Client: Which surface does my binder cover? The target is a dinitrogenase iron-molybdenum cofactor biosynthesis domain-containing protein from Bacillota, possibly just one domain.

Target: MKIALTLNGNTLESKVSDNYDTYQYLLVVSLPDMSSDIITKSETSSAKTVAQEIINLNCEGIITGKFHSQEAFDILADACVTRYLGVGYTGLEALELMNKRSLPLIRNFEGTNGCSGDHH

Starting 83-residue minibinder: MNYSKLSPEELLALNLERFDEKAASLSSEELKREIREYKERVFELAKAEAGLSDEEFKESPAYHRLRRAFADYADEIEARRAQ

Folding the sequences together gives this model.
Amino acid sequence: MKIALTLNGNTLESKVSDNYDTYQYLLVVSLPDMSSDIITKSETSSAKTVAQEIINLNCEGIITGKFHSQEAFDILADACVTRYLGVGYTGLEALELMNKRSLPLIRNFEGTNGCSGDHH
Amino acid sequence: MNYSKLSPEELLALNLERFDEKAASLSSEELKREIREYKERVFELAKAEAGLSDEEFKESPAYHRLRRAFADYADEIEARRAQ
């Protein structure tokens, strides 16, 4: 299982990014072995192209912060990449909470704490 | 069933019925794979029912409704497993 993380530093002891669109580092962690790769941010990277790269790496989820791009949010959601709200935690703490199913989902673009809109 | 005309609510209800039983016994990875496989089958049926080419279908309202409905269901299942 592969999980992407947007972090303020290049290790899992770093805090999760407050905002998806302005992340400093992108890590991809393979579970259960906890092996990780740092994904290099390029000058041409955008919120949209990063979302596509996460899908291309076969990540099942991402631990991140608030989305400011509807397009990036929709790309991830449409590919069934689960968006976890990890703000306030380190990458390691957020991964542990995710494994315990205690980490909130980002279900809506408007930055709600994983509360979805009603489905009729 | 006419998949090209289903409302988002009807699609969510069908997905919930189909996958609620499996959610207790499958891993998240296995369940997401099952959702994607079912989604592909529903997309082919909806395209055929609408009589559209691949290019026409990808631009159609039916395609966008189905795509979003399966994404919303995947999120709902993950949210329920967090209870």

Consultant: It covers an acidic stretch formed by the target's E60, D74 and D78, the small side chains of A77 and C80, and a basic region around R83, R101 and R107. All structures and binding effects here are predictions, as none of these binders has been made or assayed. Each variant is built on and compared with the incumbent, the best design so far.

Client: What does E9D/R81F do to the binder?

Consultant: E9, in helix 1, has no lasting target contact, while R81 rests against the target's like-charged R101. Predicted binding is weaker. The variant cannot be placed reliably, so contacts do not explain why, and neither change can be singled out.

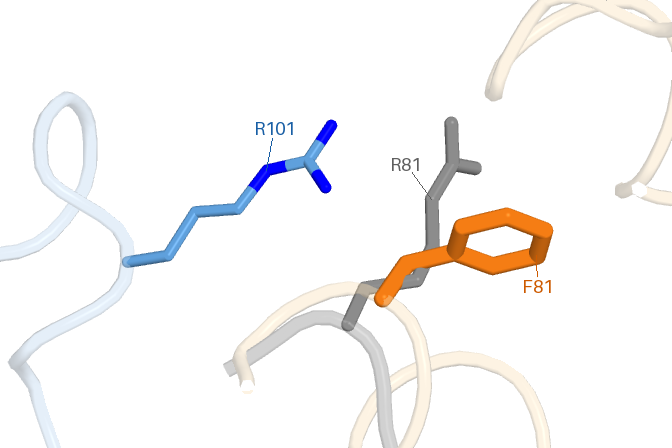
R81F beside target R101, with the old side chain gray, the new one orange and the target blue. In every panel, a dashed line is a polar contact in that particular model; a bond that most other predictions lack is treated as absent in the text.

Client: And K32R/A79E?

Consultant: K32, in helix 3, hydrogen-bonds to target T82 and the backbone of E60 and C80. The binder's A79 grazes target L105 and R107. This is a far poorer predicted binder, with no dependable placement. Arginine may fit badly where lysine sat, though A79E could also contribute.

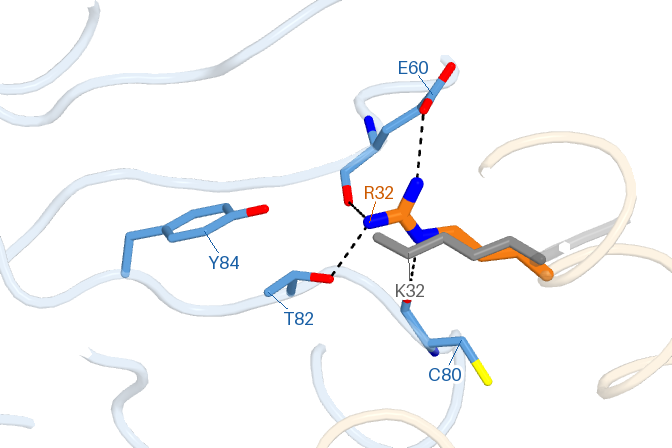
K32R with target E60, C80, T82 and Y84.

Client: What about A74R/D75V, in helix 5?

Consultant: A74 lies against target C80, and D75 forms a salt bridge with target R83 while touching R107. The pair is predicted to impair binding greatly. No clear bound arrangement emerges; crowding at C80 and loss of the salt bridge are both plausible causes.

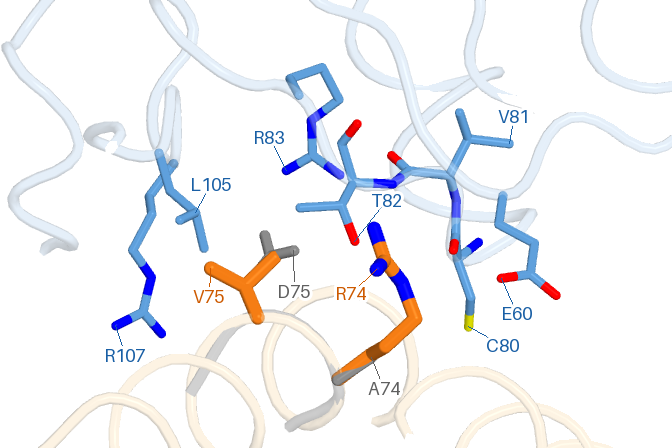
A74R/D75V laid onto the earlier design's pose, near target C80, R83 and R107.

Client: Suppose the only change is D75T?

Consultant: That replaces the same aspartate facing target R83 and R107, and predicted binding is weaker. The new contacts are uncertain, but neutral threonine cannot form a salt bridge, which suggests that the negative charge matters here.

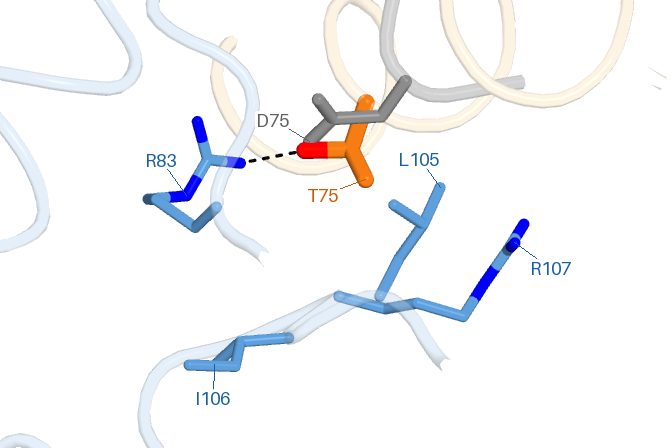
D75T with target R83, L105, I106 and R107.

Client: How does A13R/D75T fare?

Consultant: A13, in helix 1, makes no consistent target contact, and D75 again starts out paired with target R83. The variant is a poorer predicted binder than the incumbent, still the starting design. Its position is unresolved, but the missing carboxylate is again a likely cause.

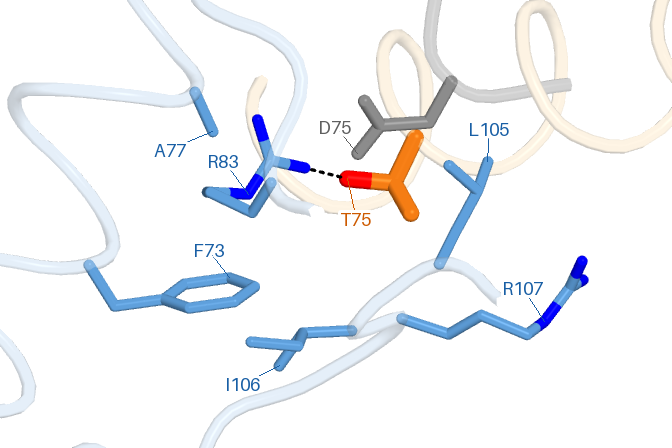
D75T amid target residues including A77, R83 and R107.

Client: What happens with K32H/A82M?

Consultant: K32 has its hydrogen bonds to target E60, C80 and T82, and A82, in the binder's tail, touches target R101. Predicted binding is stronger, making this the incumbent. H32 lies against E60 and keeps hydrogen bonds to its backbone and to T82, while M82 reaches target P104 and L105. Elsewhere, binder Q83 gains a backbone-to-backbone hydrogen bond with R101, binder E29 trades its closeness to E60 for contact with target M1, and binder R68 takes over from R67 in the salt bridge with target D78. Methionine probably covers more nonpolar surface than alanine, but the credit cannot be divided between the changes.

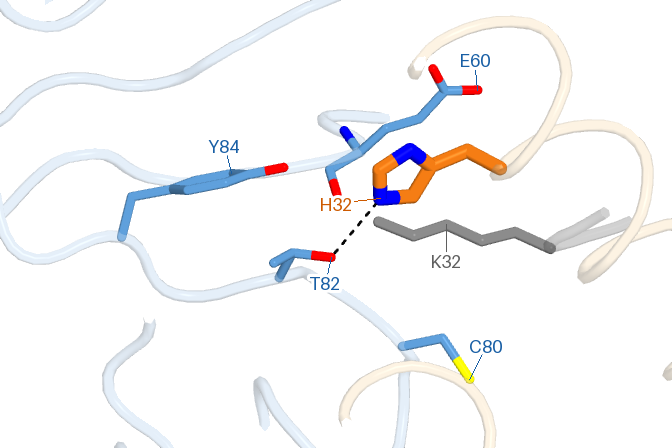
K32H with target E60, C80, T82 and Y84.

Client: And H32R/M82A, at those same positions?

Consultant: H32 engages target E60 and T82, and M82 covers P104 and L105. Predicted binding is much weaker, and no trustworthy complex results. Alanine presumably gives up the nonpolar contact, while arginine may be too bulky for its site.

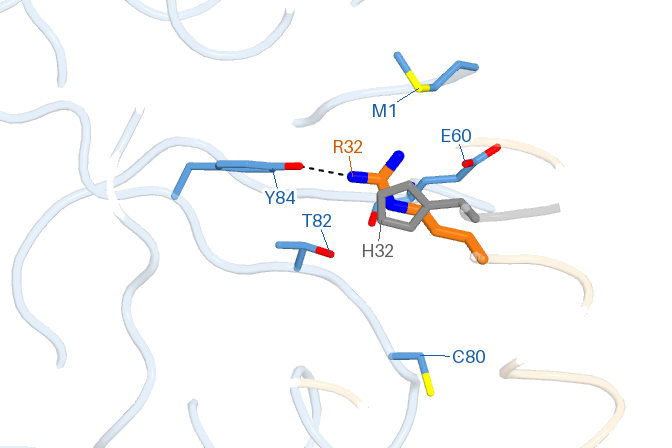
H32R near target M1, E60, C80 and T82.

Client: What comes of K39T/R68K?

Consultant: K39 only brushes target D78, A79 and C80, whereas R68 forms a salt bridge with D78. Together the changes are predicted to impair binding. T39 just skims C80, and K68 has no persistent partner. Lysine keeps the charge but may lack arginine's reach, although its effect is not isolated.

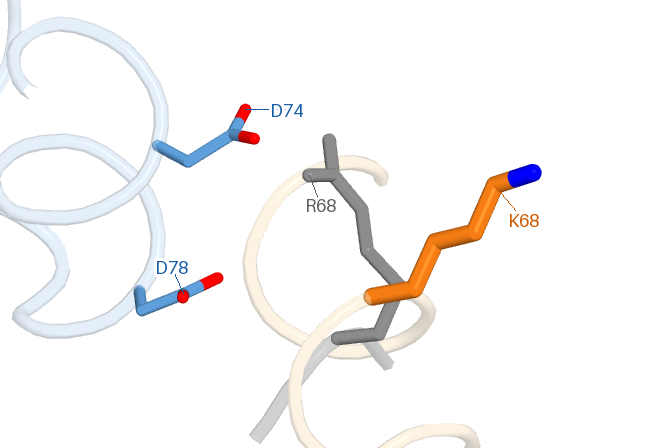
R68K with target D74 and D78.

Client: How about A24M/R36I?

Consultant: A24, in helix 2, hydrogen-bonds through its backbone to target R101, and R36, in helix 3, forms a salt bridge with target E60. This is a better predicted binder, so both changes join K32H/A82M in the incumbent. M24 keeps the backbone bond, and I36 settles against target C80. Binder R67 regains its salt bridge with D78, while H32 loses its bond to target T82. Nonpolar contact at C80 may be worth more than the old charge pair, though M24 could contribute too.

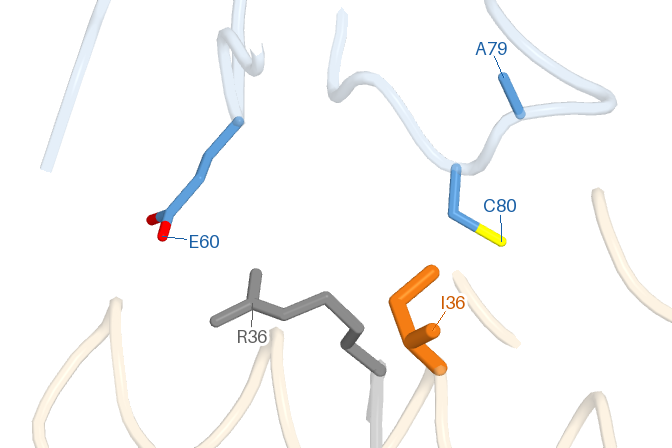
R36I with target E60, A79 and C80.

Client: What is the effect of E76Y/M82R?

Consultant: E76 pairs with target R107, and M82 now lies along the target loop from R101 to L105. Predicted binding is far weaker, with no reliable geometry. Possibly both changes hurt: one removes a salt bridge, and the other brings positive charge to an already basic region.

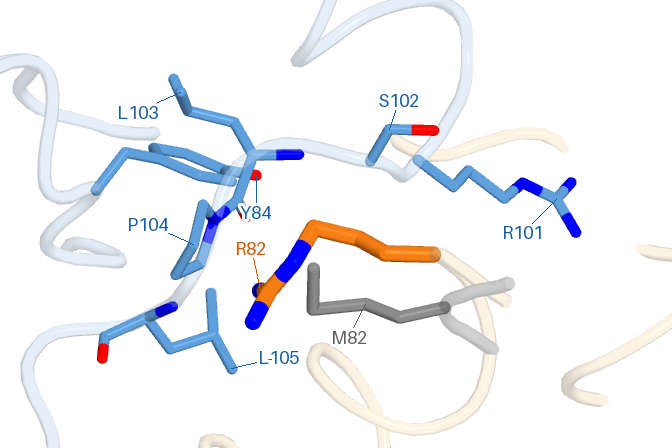
M82R laid onto the earlier design's pose, by target Y84 and R101 through L105.

Client: And K39F/A71F?

Consultant: In the incumbent, K39 hydrogen-bonds to the backbone of target D78, and A71 sits against target A77. The result is a much poorer predicted binder that cannot be positioned with confidence. Phenylalanine cannot supply lysine's hydrogen bond, and a ring at 71 may crowd the facing helices.

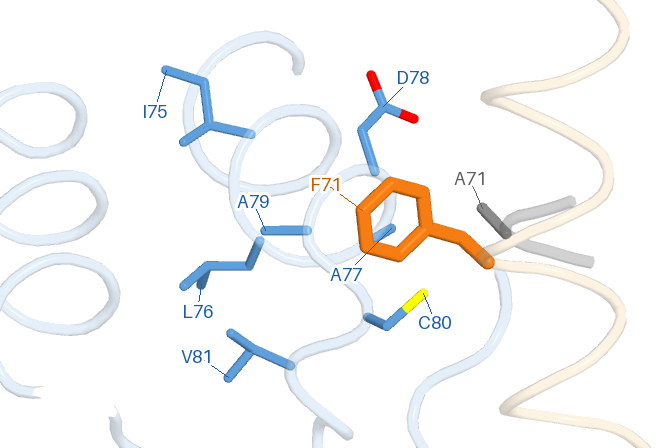
A71F laid onto the earlier design's pose, near target A77, D78 and C80.

Client: What does E29R do?

Consultant: E29 sits near target E60, acid beside acid. Reversing the charge is predicted to impair binding. R29 makes only glancing contact with E60 and forms no salt bridge. The contacts leave the decline unexplained, but an opposite charge evidently does not guarantee a pairing.

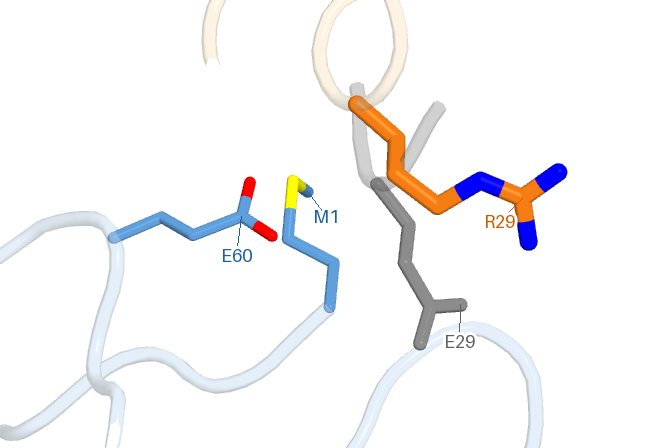
E29R with target M1 and E60.

Client: What about H32K/A71F?

Consultant: H32 currently touches target E60 and hydrogen-bonds to the C80 backbone, while A71 meets target A77. Predicted binding is much weaker. K32 recovers its original hydrogen bonds, and F71 spreads across target D74, A77 and D78. Binder R67 shifts toward D74, binder F70 leaves C80, and M24 loses its bond to R101. The ring may be displacing the binder at a cost the new contacts cannot repay, though losing histidine could also matter.

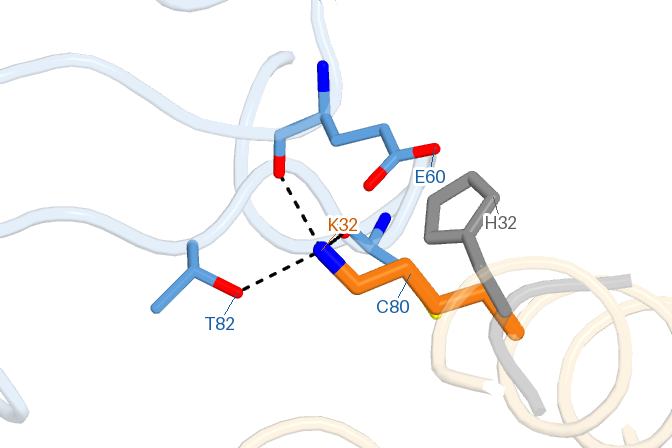
H32K with target E60, C80 and T82, the old binder laid onto the new pose.

Client: And H32R by itself?

Consultant: The histidine starts with those same contacts to target E60 and C80. This change alone is predicted to impair binding severely. R32 touches C80 and hydrogen-bonds to the target backbone at A79 and C80, but leaves E60. Its long side chain and broad tip probably fit poorly, consistent with the earlier arginine variants here.

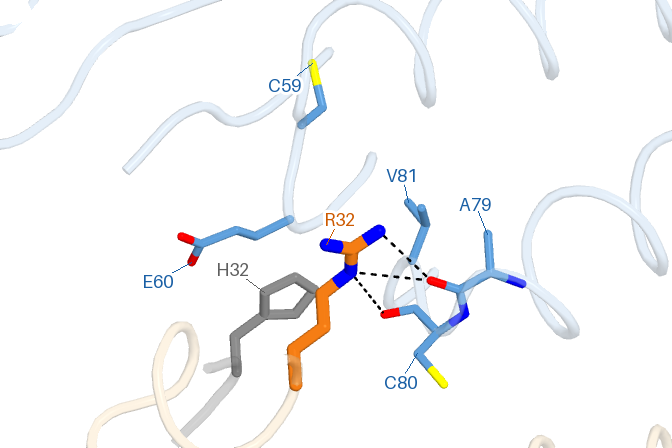
H32R near target E60, A79 and C80.

Client: How does S28D/M82P turn out?

Consultant: S28 lightly touches target M1 and E60, and M82 lines the loop from R101 to L105. This is a far poorer predicted binder. D28 contacts M1 and forms a salt bridge with R101, and P82 makes a backbone hydrogen bond to R101. However, methionine's loop contacts disappear, as do the backbone bonds from binder M24 and Q83 to R101. Those losses likely outweigh the gains.

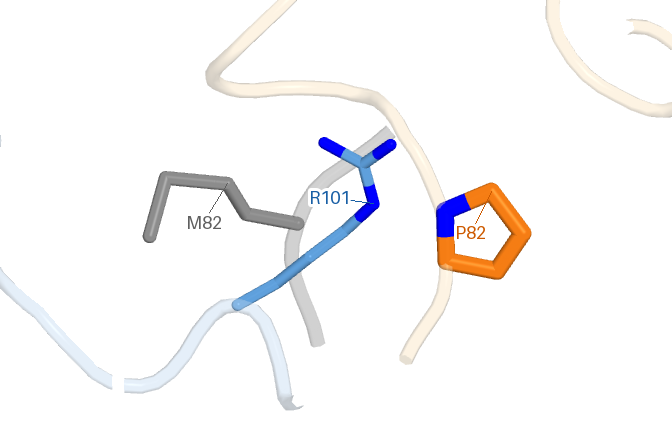
M82P with target R101, the old binder laid onto the new pose.

Client: What does A23M do?

Consultant: A23, in helix 2, has no stable contact with the target. Predicted binding is stronger, and the variant becomes the incumbent. M23 has no stable contact either, and M82 loses its contact with target L105, so the interface does not explain the gain. An effect within the binder is possible.

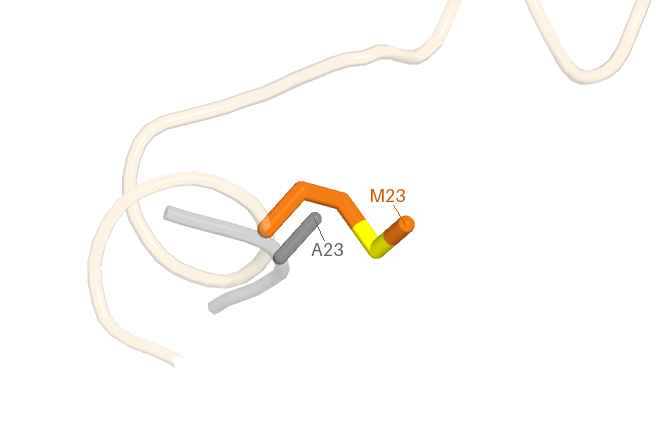
A23M, with no target residue close enough to be drawn.

Client: Which design is best overall?

Consultant: The one carrying A23M/A24M/K32H/R36I/A82M. Its predicted binding is far stronger than the starting design's, and its interface is modelled with confidence.

Final sequence: MNYSKLSPEELLALNLERFDEKMMSLSSEELHREIIEYKERVFELAKAEAGLSDEEFKESPAYHRLRRAFADYADEIEARRMQ

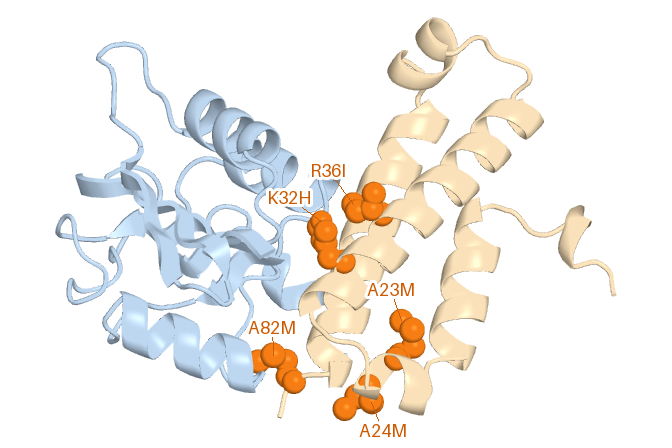
The final complex, with the target pale blue, the binder pale orange and side chains that differ from the start as orange spheres.

Client: So what does this target want from a binder?

Consultant: The predictions favor a close nonpolar center flanked by matched charges. Binder I35, I36 and F70 gather around target C80, and a small A71 meets target A77. On one side, the binder's acidic D75 and E76 pair with target R83 and R107. On the other, its R67 and R68 pair with target D78 and D74, while K39 bonds to the D78 backbone.

They also favor histidine at binder position 32 against target E60, methionine at 82 along the target's R101 to L103, and backbone hydrogen bonds from binder M24, L26 and Q83 to R101. Methionine at 23 helps for reasons that remain unclear.

The clearest changes to avoid are H32R, D75T and E29R, each unfavorable alone. Paired changes argue more tentatively against bulk at binder positions 71 and 74, and against replacing R68, E76 or M82.